Shaping a nanobody against a mannitol-specific enzyme IIA

The target is the mannitol-specific phosphotransferase enzyme IIA component from Absicoccus, or possibly one domain of it: MMEELLKENISIETEPKSKTVIIQELGNRLCQSGYTDQAYTDAMLATEKMYETVVGFGLAIPHGQSDTVHHSGMAIMAFPQGTIWDDQIVKMVIALAAKERDHLRMLTDIAIVCSGQEEVNQLACSSIDTIAQAFTAKE

The starting binder is a nanobody (VHH) of 116 residues: QLQLVESGGGLVQAGGSLRLSCTASGSADAMGWFRQGPGKEREFVAVILVVQGIKYYVDSVKGRFTISRDNAKNTLYLQMNSLKSEDTAVYYCAADIYGTFEFDYWGKGTRVTVSS

Modelled complex:
Amino acid sequence: MMEELLKENISIETEPKSKTVIIQELGNRLCQSGYTDQAYTDAMLATEKMYETVVGFGLAIPHGQSDTVHHSGMAIMAFPQGTIWDDQIVKMVIALAAKERDHLRMLTDIAIVCSGQEEVNQLACSSIDTIAQAFTAKE
Amino acid sequence: QLQLVESGGGLVQAGGSLRLSCTASGSADAMGWFRQGPGKEREFVAVILVVQGIKYYVDSVKGRFTISRDNAKNTLYLQMNSLKSEDTAVYYCAADIYGTFEFDYWGKGTRVTVSS
Repeated sequence: MMEELLKENISIETEPKSKTVIIQELGNRLCQSGYTDQAYTDAMLATEKMYETVVGFGLAIPHGQSDTVHHSGMAIMAFPQGTIWDDQIVKMVIALAAKERDHLRMLTDIAIVCSGQEEVNQLACSSIDTIAQAFTAKE
Repeated sequence: QLQLVESGGGLVQAGGSLRLSCTASGSADAMGWFRQGPGKEREFVAVILVVQGIKYYVDSVKGRFTISRDNAKNTLYLQMNSLKSEDTAVYYCAADIYGTFEFDYWGKGTRVTVSS
């Protein structure tokens, strides 16, 4: 079974980035790792035009259409200093590529790890290994 | 036993709007809307994770439907805009109180008919 989060798809960002740049970079990681078609980046950008994927408490979960997802997975940018996303400060961006059958489970997994502002703040200041372990811990 | 009661269904012309409500007798970890159209299997429409406020929609309703919840009233809403004939269905409120991704509690449904 393919891993849903590869360490090489997690980055710690010391500089802020725009929403569009973040989605483009995370979409490229998802495509290059085999989770999605190249078109998934455009699908994520289209979703952001339809509604906000920022959840509050410093978390955003950009996602696109499930029909271009080959394997369910995610890619992560952590911003210890924060970045501006739709006039909110975001410290964790998790691009989600989920097959229809996996989306509820994967959202719940994210919600358990990123359960509030303090949890997101702490995780955003963590190492790549710590972030990866948080999402591979058992249920 | 958790009770779920839907309301707000009706007849509406294509392009119109409806707002569905679902009152719950207690708390849940996740609440959602499902629908079953004529001759079709029941399909997922939208979910909200109650504590975190994380929302997710089936592709066909993204940008048109908005799920929301009033925590104080234990009431789940579905605002449906830009309705299409394909949205004609019985809409069911559902709740997951065990965190198992299985919606164990269901309302009786409210009918939405979209005329062309």

The site centres on a helical stretch of the target that includes His103, Leu104, Leu107, Thr108 and Ala111, flanked by loops carrying Tyr51, Val55, Phe57, Ile61 and His63. Numbering is sequential along each chain and follows no antibody scheme. All structures and outcomes here are computed, and none has been checked by experiment. Each candidate is made from the best design so far, called the baseline, and compared with it.

The first candidate carries Leu49→Tyr, and predicted binding is weaker. Binder Leu49 rests against target Leu107, whereas the tyrosine variant cannot be placed reliably on the target, so it offers no contacts to explain the loss. The starting design remains the baseline.

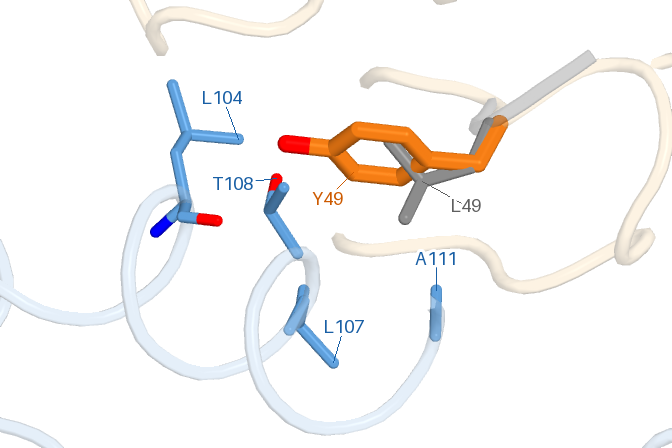
Leu49→Tyr is laid onto the earlier pose, with the old side chain gray, the new one orange, and target Leu104, Leu107, Thr108 and Ala111 blue. Throughout, dashed lines are the polar contacts of just the one model drawn; some don't hold up in repeat predictions, and the text doesn't count them.

With Asp29→Phe, the modelled interaction gets much stronger. The aspartate has no lasting contact with the target, while the phenylalanine lies against target Thr108 and Ala111, probably covering nonpolar surface that a carboxylate suits poorly. Elsewhere, binder Val51 now meets target Phe57, and binder Gln52 gains hydrogen bonds to the backbone of target Gly56 and Cys114. This candidate becomes the baseline.

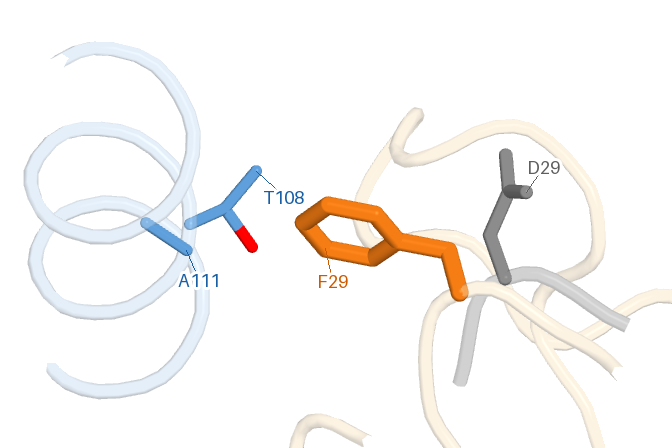
Asp29→Phe is shown with target Thr108 and Ala111.

Tyr56→Leu makes predicted binding much weaker. The tyrosine touches target His63, His103 and Leu107, and leucine keeps the helix contacts but misses His63. Binder Phe44 also parts from target His103, and binder Gln52 loses its bond to target Cys114. Hydrophobic character alone seems insufficient here.

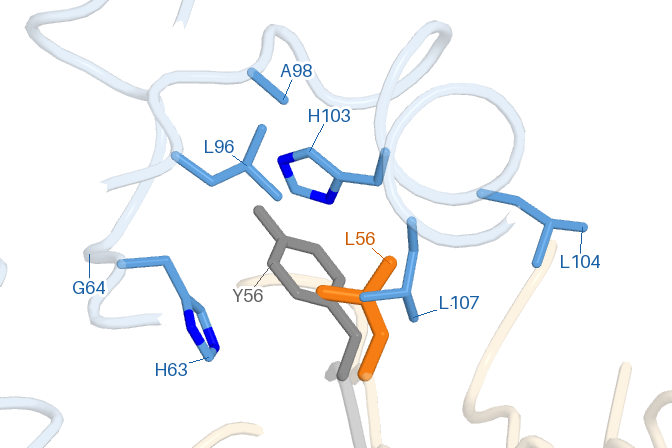
Tyr56→Leu is shown with target His63, His103 and Leu107.

For Phe29→Asn, the modelled interaction gets far weaker. The contacts with target Thr108 and Ala111 disappear, and binder Ile54 also loses touch with Ala111. Since neutral asparagine engages no better than aspartate, the benefit of Phe29 probably comes from its ring more than from removing a charge.

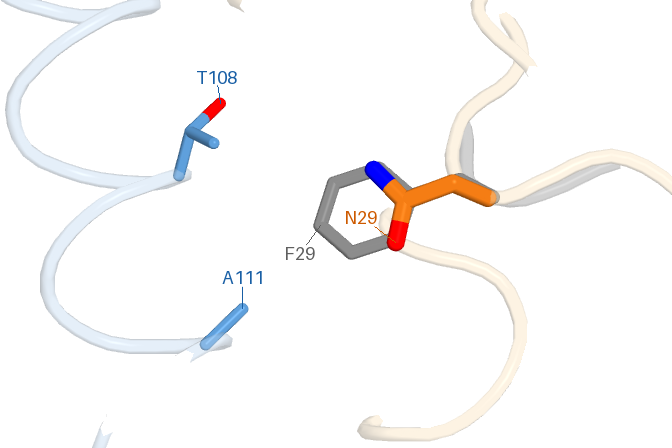
Phe29→Asn appears beside target Thr108 and Ala111.

The next candidate has Tyr56→Gln, and predicted binding is much weaker. No dependable complex emerges. A flexible polar amide is presumably a poor substitute for a flat ring among target His63, His103 and Leu107.

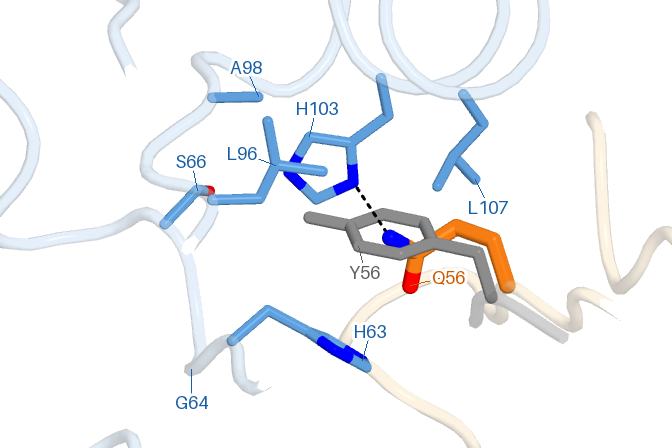
Tyr56→Gln is drawn among target His63, His103 and Leu107.

Tyr56→His gives a weaker modelled interaction. Histidine holds on to target His103 and Leu107 but not His63. Binder Phe44 loses target His103, and binder Lys62 loses its hydrogen bond to the backbone of target Gly64. The penalty is milder than with leucine or glutamine, which suggests that a smaller aromatic ring does part of the job.

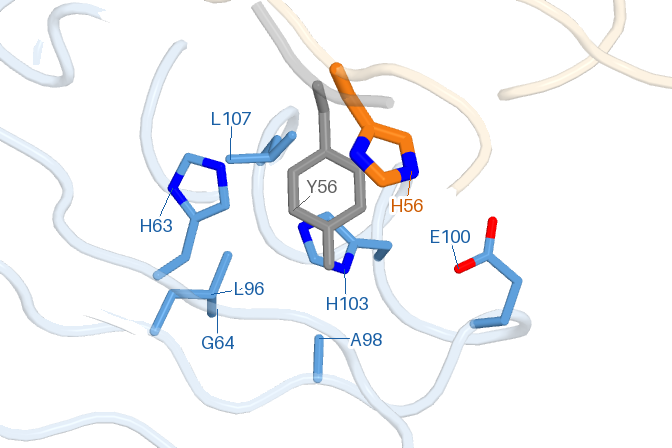
Tyr56→His is shown with target His63, Gly64, His103 and Leu107.

With Tyr56→Thr, predicted binding is far weaker. The short side chain reaches only target Leu107, giving up His63 and His103, and binder Phe44 and Gln52 suffer the same losses as with leucine. Spanning the target's helix and loop appears to take a large ring, and Tyr56 stays.

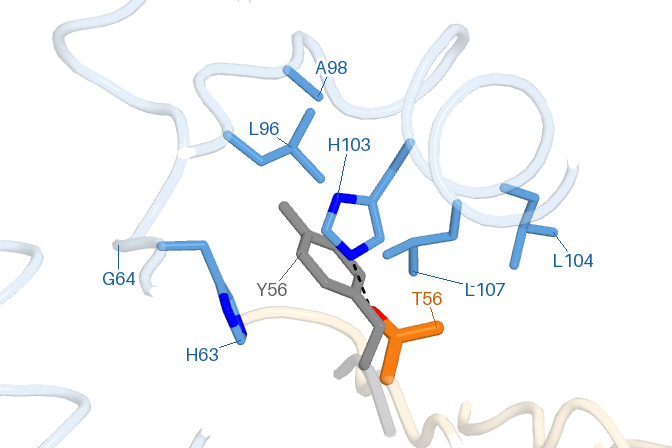
Tyr56→Thr appears with target His63, His103 and Leu107.

Lys55→His leaves predicted binding about the same. The lysine only grazes target His63, while histidine leans on target Tyr51 and hydrogen-bonds to the backbone of Glu52. However, binder Gly63 and Phe65 lose their backbone hydrogen bonds to target Tyr51, and binder Phe101 leaves target Leu104. Gains and losses may cancel, and the mutation is not kept.

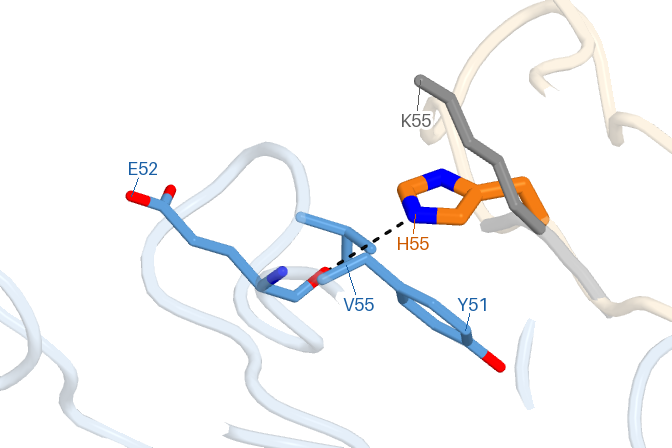
Lys55→His is shown with target Tyr51, Glu52 and Val55.

Under Gln52→Phe + Phe101→Tyr, the modelled interaction gets much weaker. In the baseline, binder Gln52 touches target Phe57 and Ala111 and hydrogen-bonds to the backbone of Gly56, Ala111 and Cys114, while binder Phe101 sits against target Leu104 and Arg105. The candidate has no trustworthy placement. Losing the glutamine amide is a plausible cause, but the mutations cannot be judged separately here.

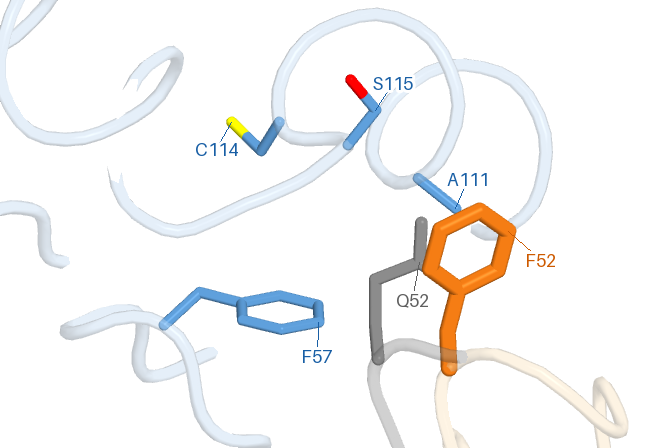
Gln52→Phe is drawn with target Phe57, Ala111, Cys114 and Ser115.

Ile54→Ser + Tyr56→His makes predicted binding far weaker. Binder Ile54 normally nestles among target Val55, Ile61, Leu107 and Ala111, with Tyr56 against His63, His103 and Leu107, but this variant's position is uncertain. Histidine alone costs less, so a small polar serine in that hydrophobic patch probably adds to the damage.

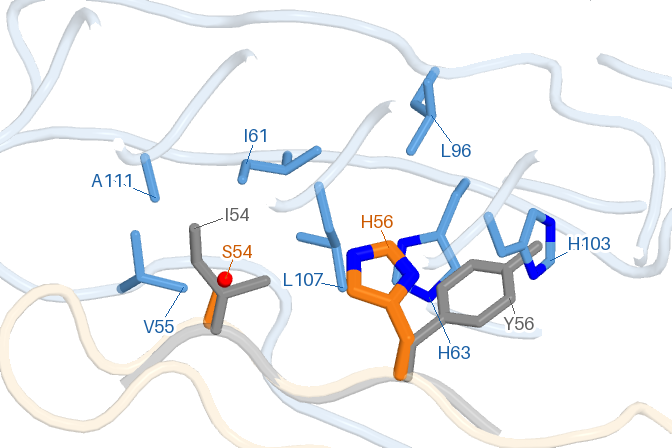
Ile54→Ser + Tyr56→His is shown with target Val55, Ile61, His63, His103 and Leu107.

Leu49→Tyr, now made on the baseline containing Phe29, gives much stronger predicted binding. Leucine touches only target Leu107. Tyrosine keeps that contact, extends over Thr108 and Ala111, and hydrogen-bonds to Thr108 and the backbone of Leu104, so both its ring and its hydroxyl appear useful. This candidate differs from the first only at position 29. Phe29 meets the same part of the helix and may steady an arrangement in which the tyrosine fits, a reminder that a mutation's effect depends on its background. Tyr49 joins the baseline.

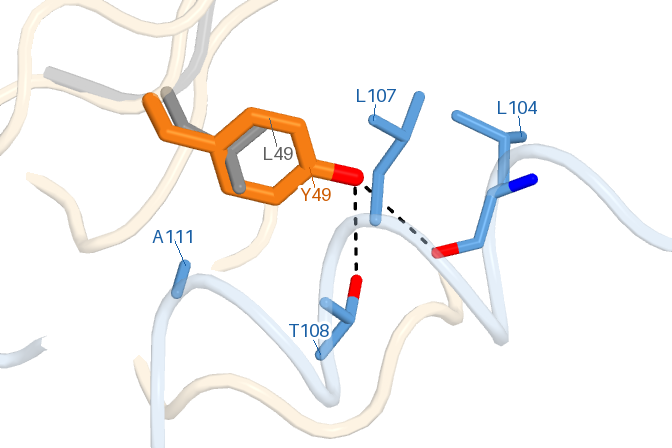
Leu49→Tyr is shown with target Leu104, Leu107, Thr108 and Ala111.

With Tyr49→Pro + Phe103→Tyr, the modelled interaction gets far weaker, and the complex is no longer well defined. Proline cannot reproduce the tyrosine's packing and hydrogen bonds along the target helix, and it may distort the binder's strand. Binder Phe103, which lies against target Leu104, changes too, so the blame cannot be divided.

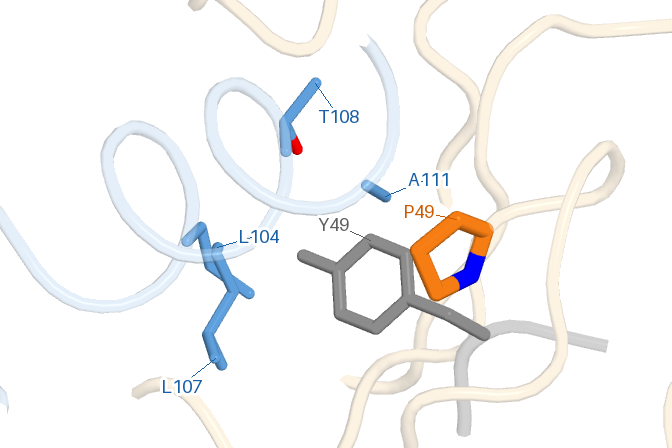
Tyr49→Pro appears with target Leu104, Leu107, Thr108 and Ala111.

Gln52→Asp leads to much weaker predicted binding. Glutamine lies against target Phe57 and Ala111 and bonds to the backbone of Gly56 and Ala111, whereas the aspartate variant finds no convincing fit. Aspartate is shorter, and its charged side chain cannot donate a hydrogen bond to a backbone carbonyl, which may explain the loss.

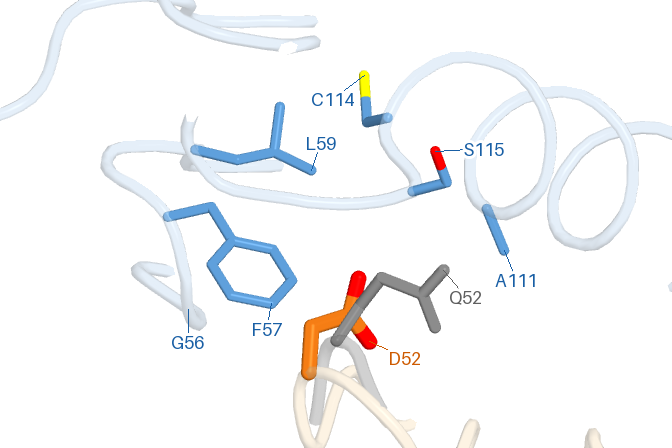
Gln52→Asp is laid onto the earlier pose near target Gly56, Phe57, Ala111 and Cys114.

After Ile54→Val, the modelled interaction gets weaker. Valine still meets target Val55 and Ile61 but falls short of Ala111. Isoleucine's extra carbon seems to let it bridge loop and helix, and it is retained.

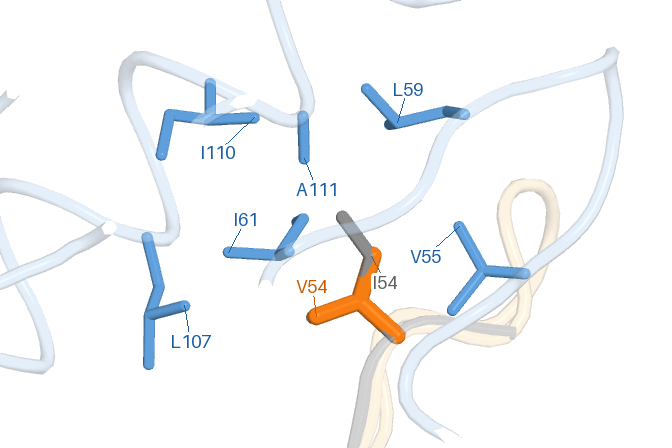
Ile54→Val is shown with target Val55, Ile61 and Ala111.

Tyr49→Gly makes predicted binding much weaker. Without a side chain, the position gives up its packing against target Leu107, Thr108 and Ala111 and its hydrogen bonds to Leu104 and Thr108. This supports reading Tyr49 as a major anchor of the baseline.

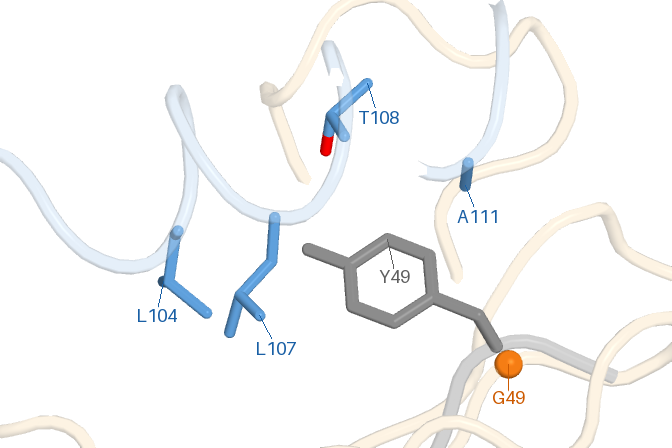
Tyr49→Gly is drawn with target Leu104, Leu107, Thr108 and Ala111.

For Asp96→Asn + Phe101→Tyr, predicted binding is stronger. Binder Tyr101 keeps the phenylalanine's contacts with target Arg105 and Thr108 and adds packing and a hydrogen bond with Asp109, whose carboxylate is a natural partner for a hydroxyl. Binder residue 96 has no persistent target contact in either form. The contacts point to Tyr101, but removing a charge at 96 could help indirectly, so credit belongs to the pair. Both enter the baseline.

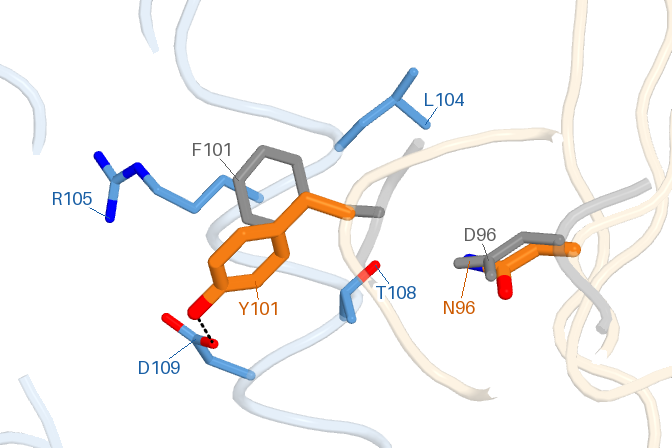
Asp96→Asn + Phe101→Tyr is shown with target Leu104, Arg105, Thr108 and Asp109.

With Phe103→Lys, the modelled interaction gets far weaker. Binder Phe103 only brushes target Leu104 in this baseline, yet the lysine variant cannot be positioned with confidence. So light a contact does not explain the drop, though the ring may support the binder's own loop.

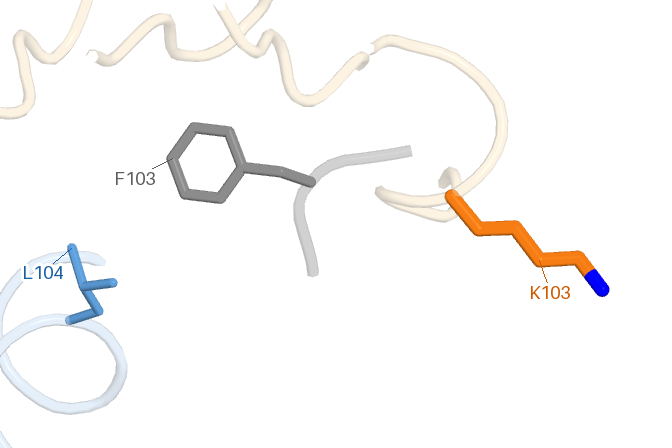
Phe103→Lys is laid onto the earlier pose beside target Leu104.

Ile54→Asn yields much weaker predicted binding. The isoleucine's fit against target Val55, Ile61 and Ala111 gives way to an uncertain complex. Asparagine is similar in size, so the likely problem is a polar amide among side chains that offer it no hydrogen bonds.

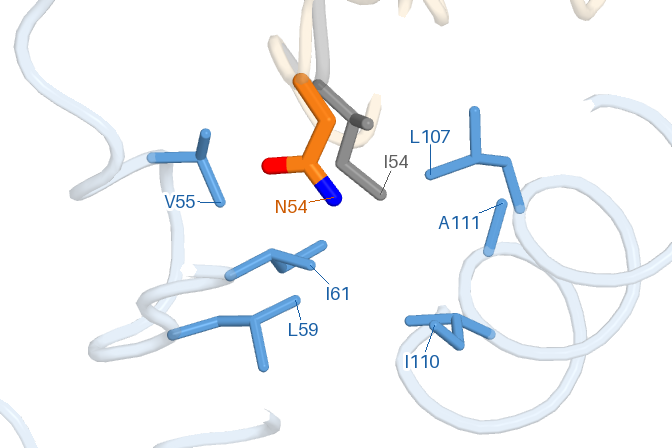
Ile54→Asn is laid onto the earlier pose among target Val55, Ile61 and Ala111.

The best design overall carries Asp29→Phe + Leu49→Tyr + Asp96→Asn + Phe101→Tyr. Its interface is confidently modelled, and its predicted binding is much stronger than that of the start.

Its sequence is: QLQLVESGGGLVQAGGSLRLSCTASGSAFAMGWFRQGPGKEREFVAVIYVVQGIKYYVDSVKGRFTISRDNAKNTLYLQMNSLKSEDTAVYYCAANIYGTYEFDYWGKGTRVTVSS

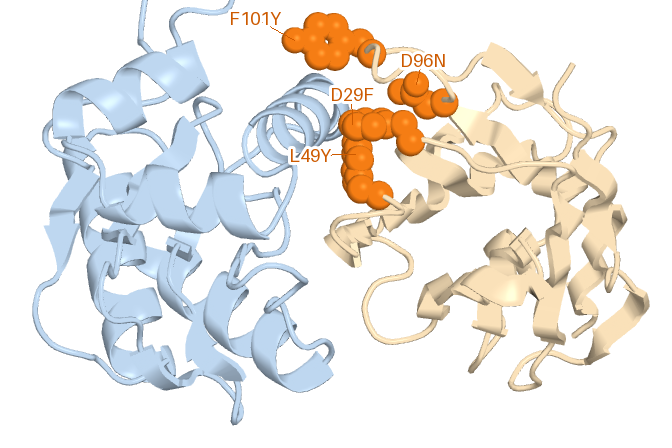
The whole final complex is shown with the target pale blue, the binder pale orange, and the side chains that differ from the start as orange spheres.

Against this target, the predictions favor aromatic side chains along the helix. Binder Phe29 and Tyr49 cover target Thr108 and Ala111, with the tyrosine adding hydrogen bonds, although it helps only once Phe29 is present. Binder Tyr56 spans target His63, His103 and Leu107, and binder Tyr101, introduced together with Asn96, reaches target Asp109. Between helix and loops, the models prefer a hydrophobic isoleucine at binder position 54 and a glutamine at 52 that bonds to the target backbone. Binder Phe44, Val47, Tyr57, Asp59 and Lys62 supply further contacts, but no alternatives are tested there.

The predictions disfavor small polar residues at binder positions 29 and 54, shortening Ile54, smaller side chains at 56, glycine at 49, aspartate at 52 and lysine at 103. They also suggest that a new contact, such as that of binder His55, is worth little if it costs established ones.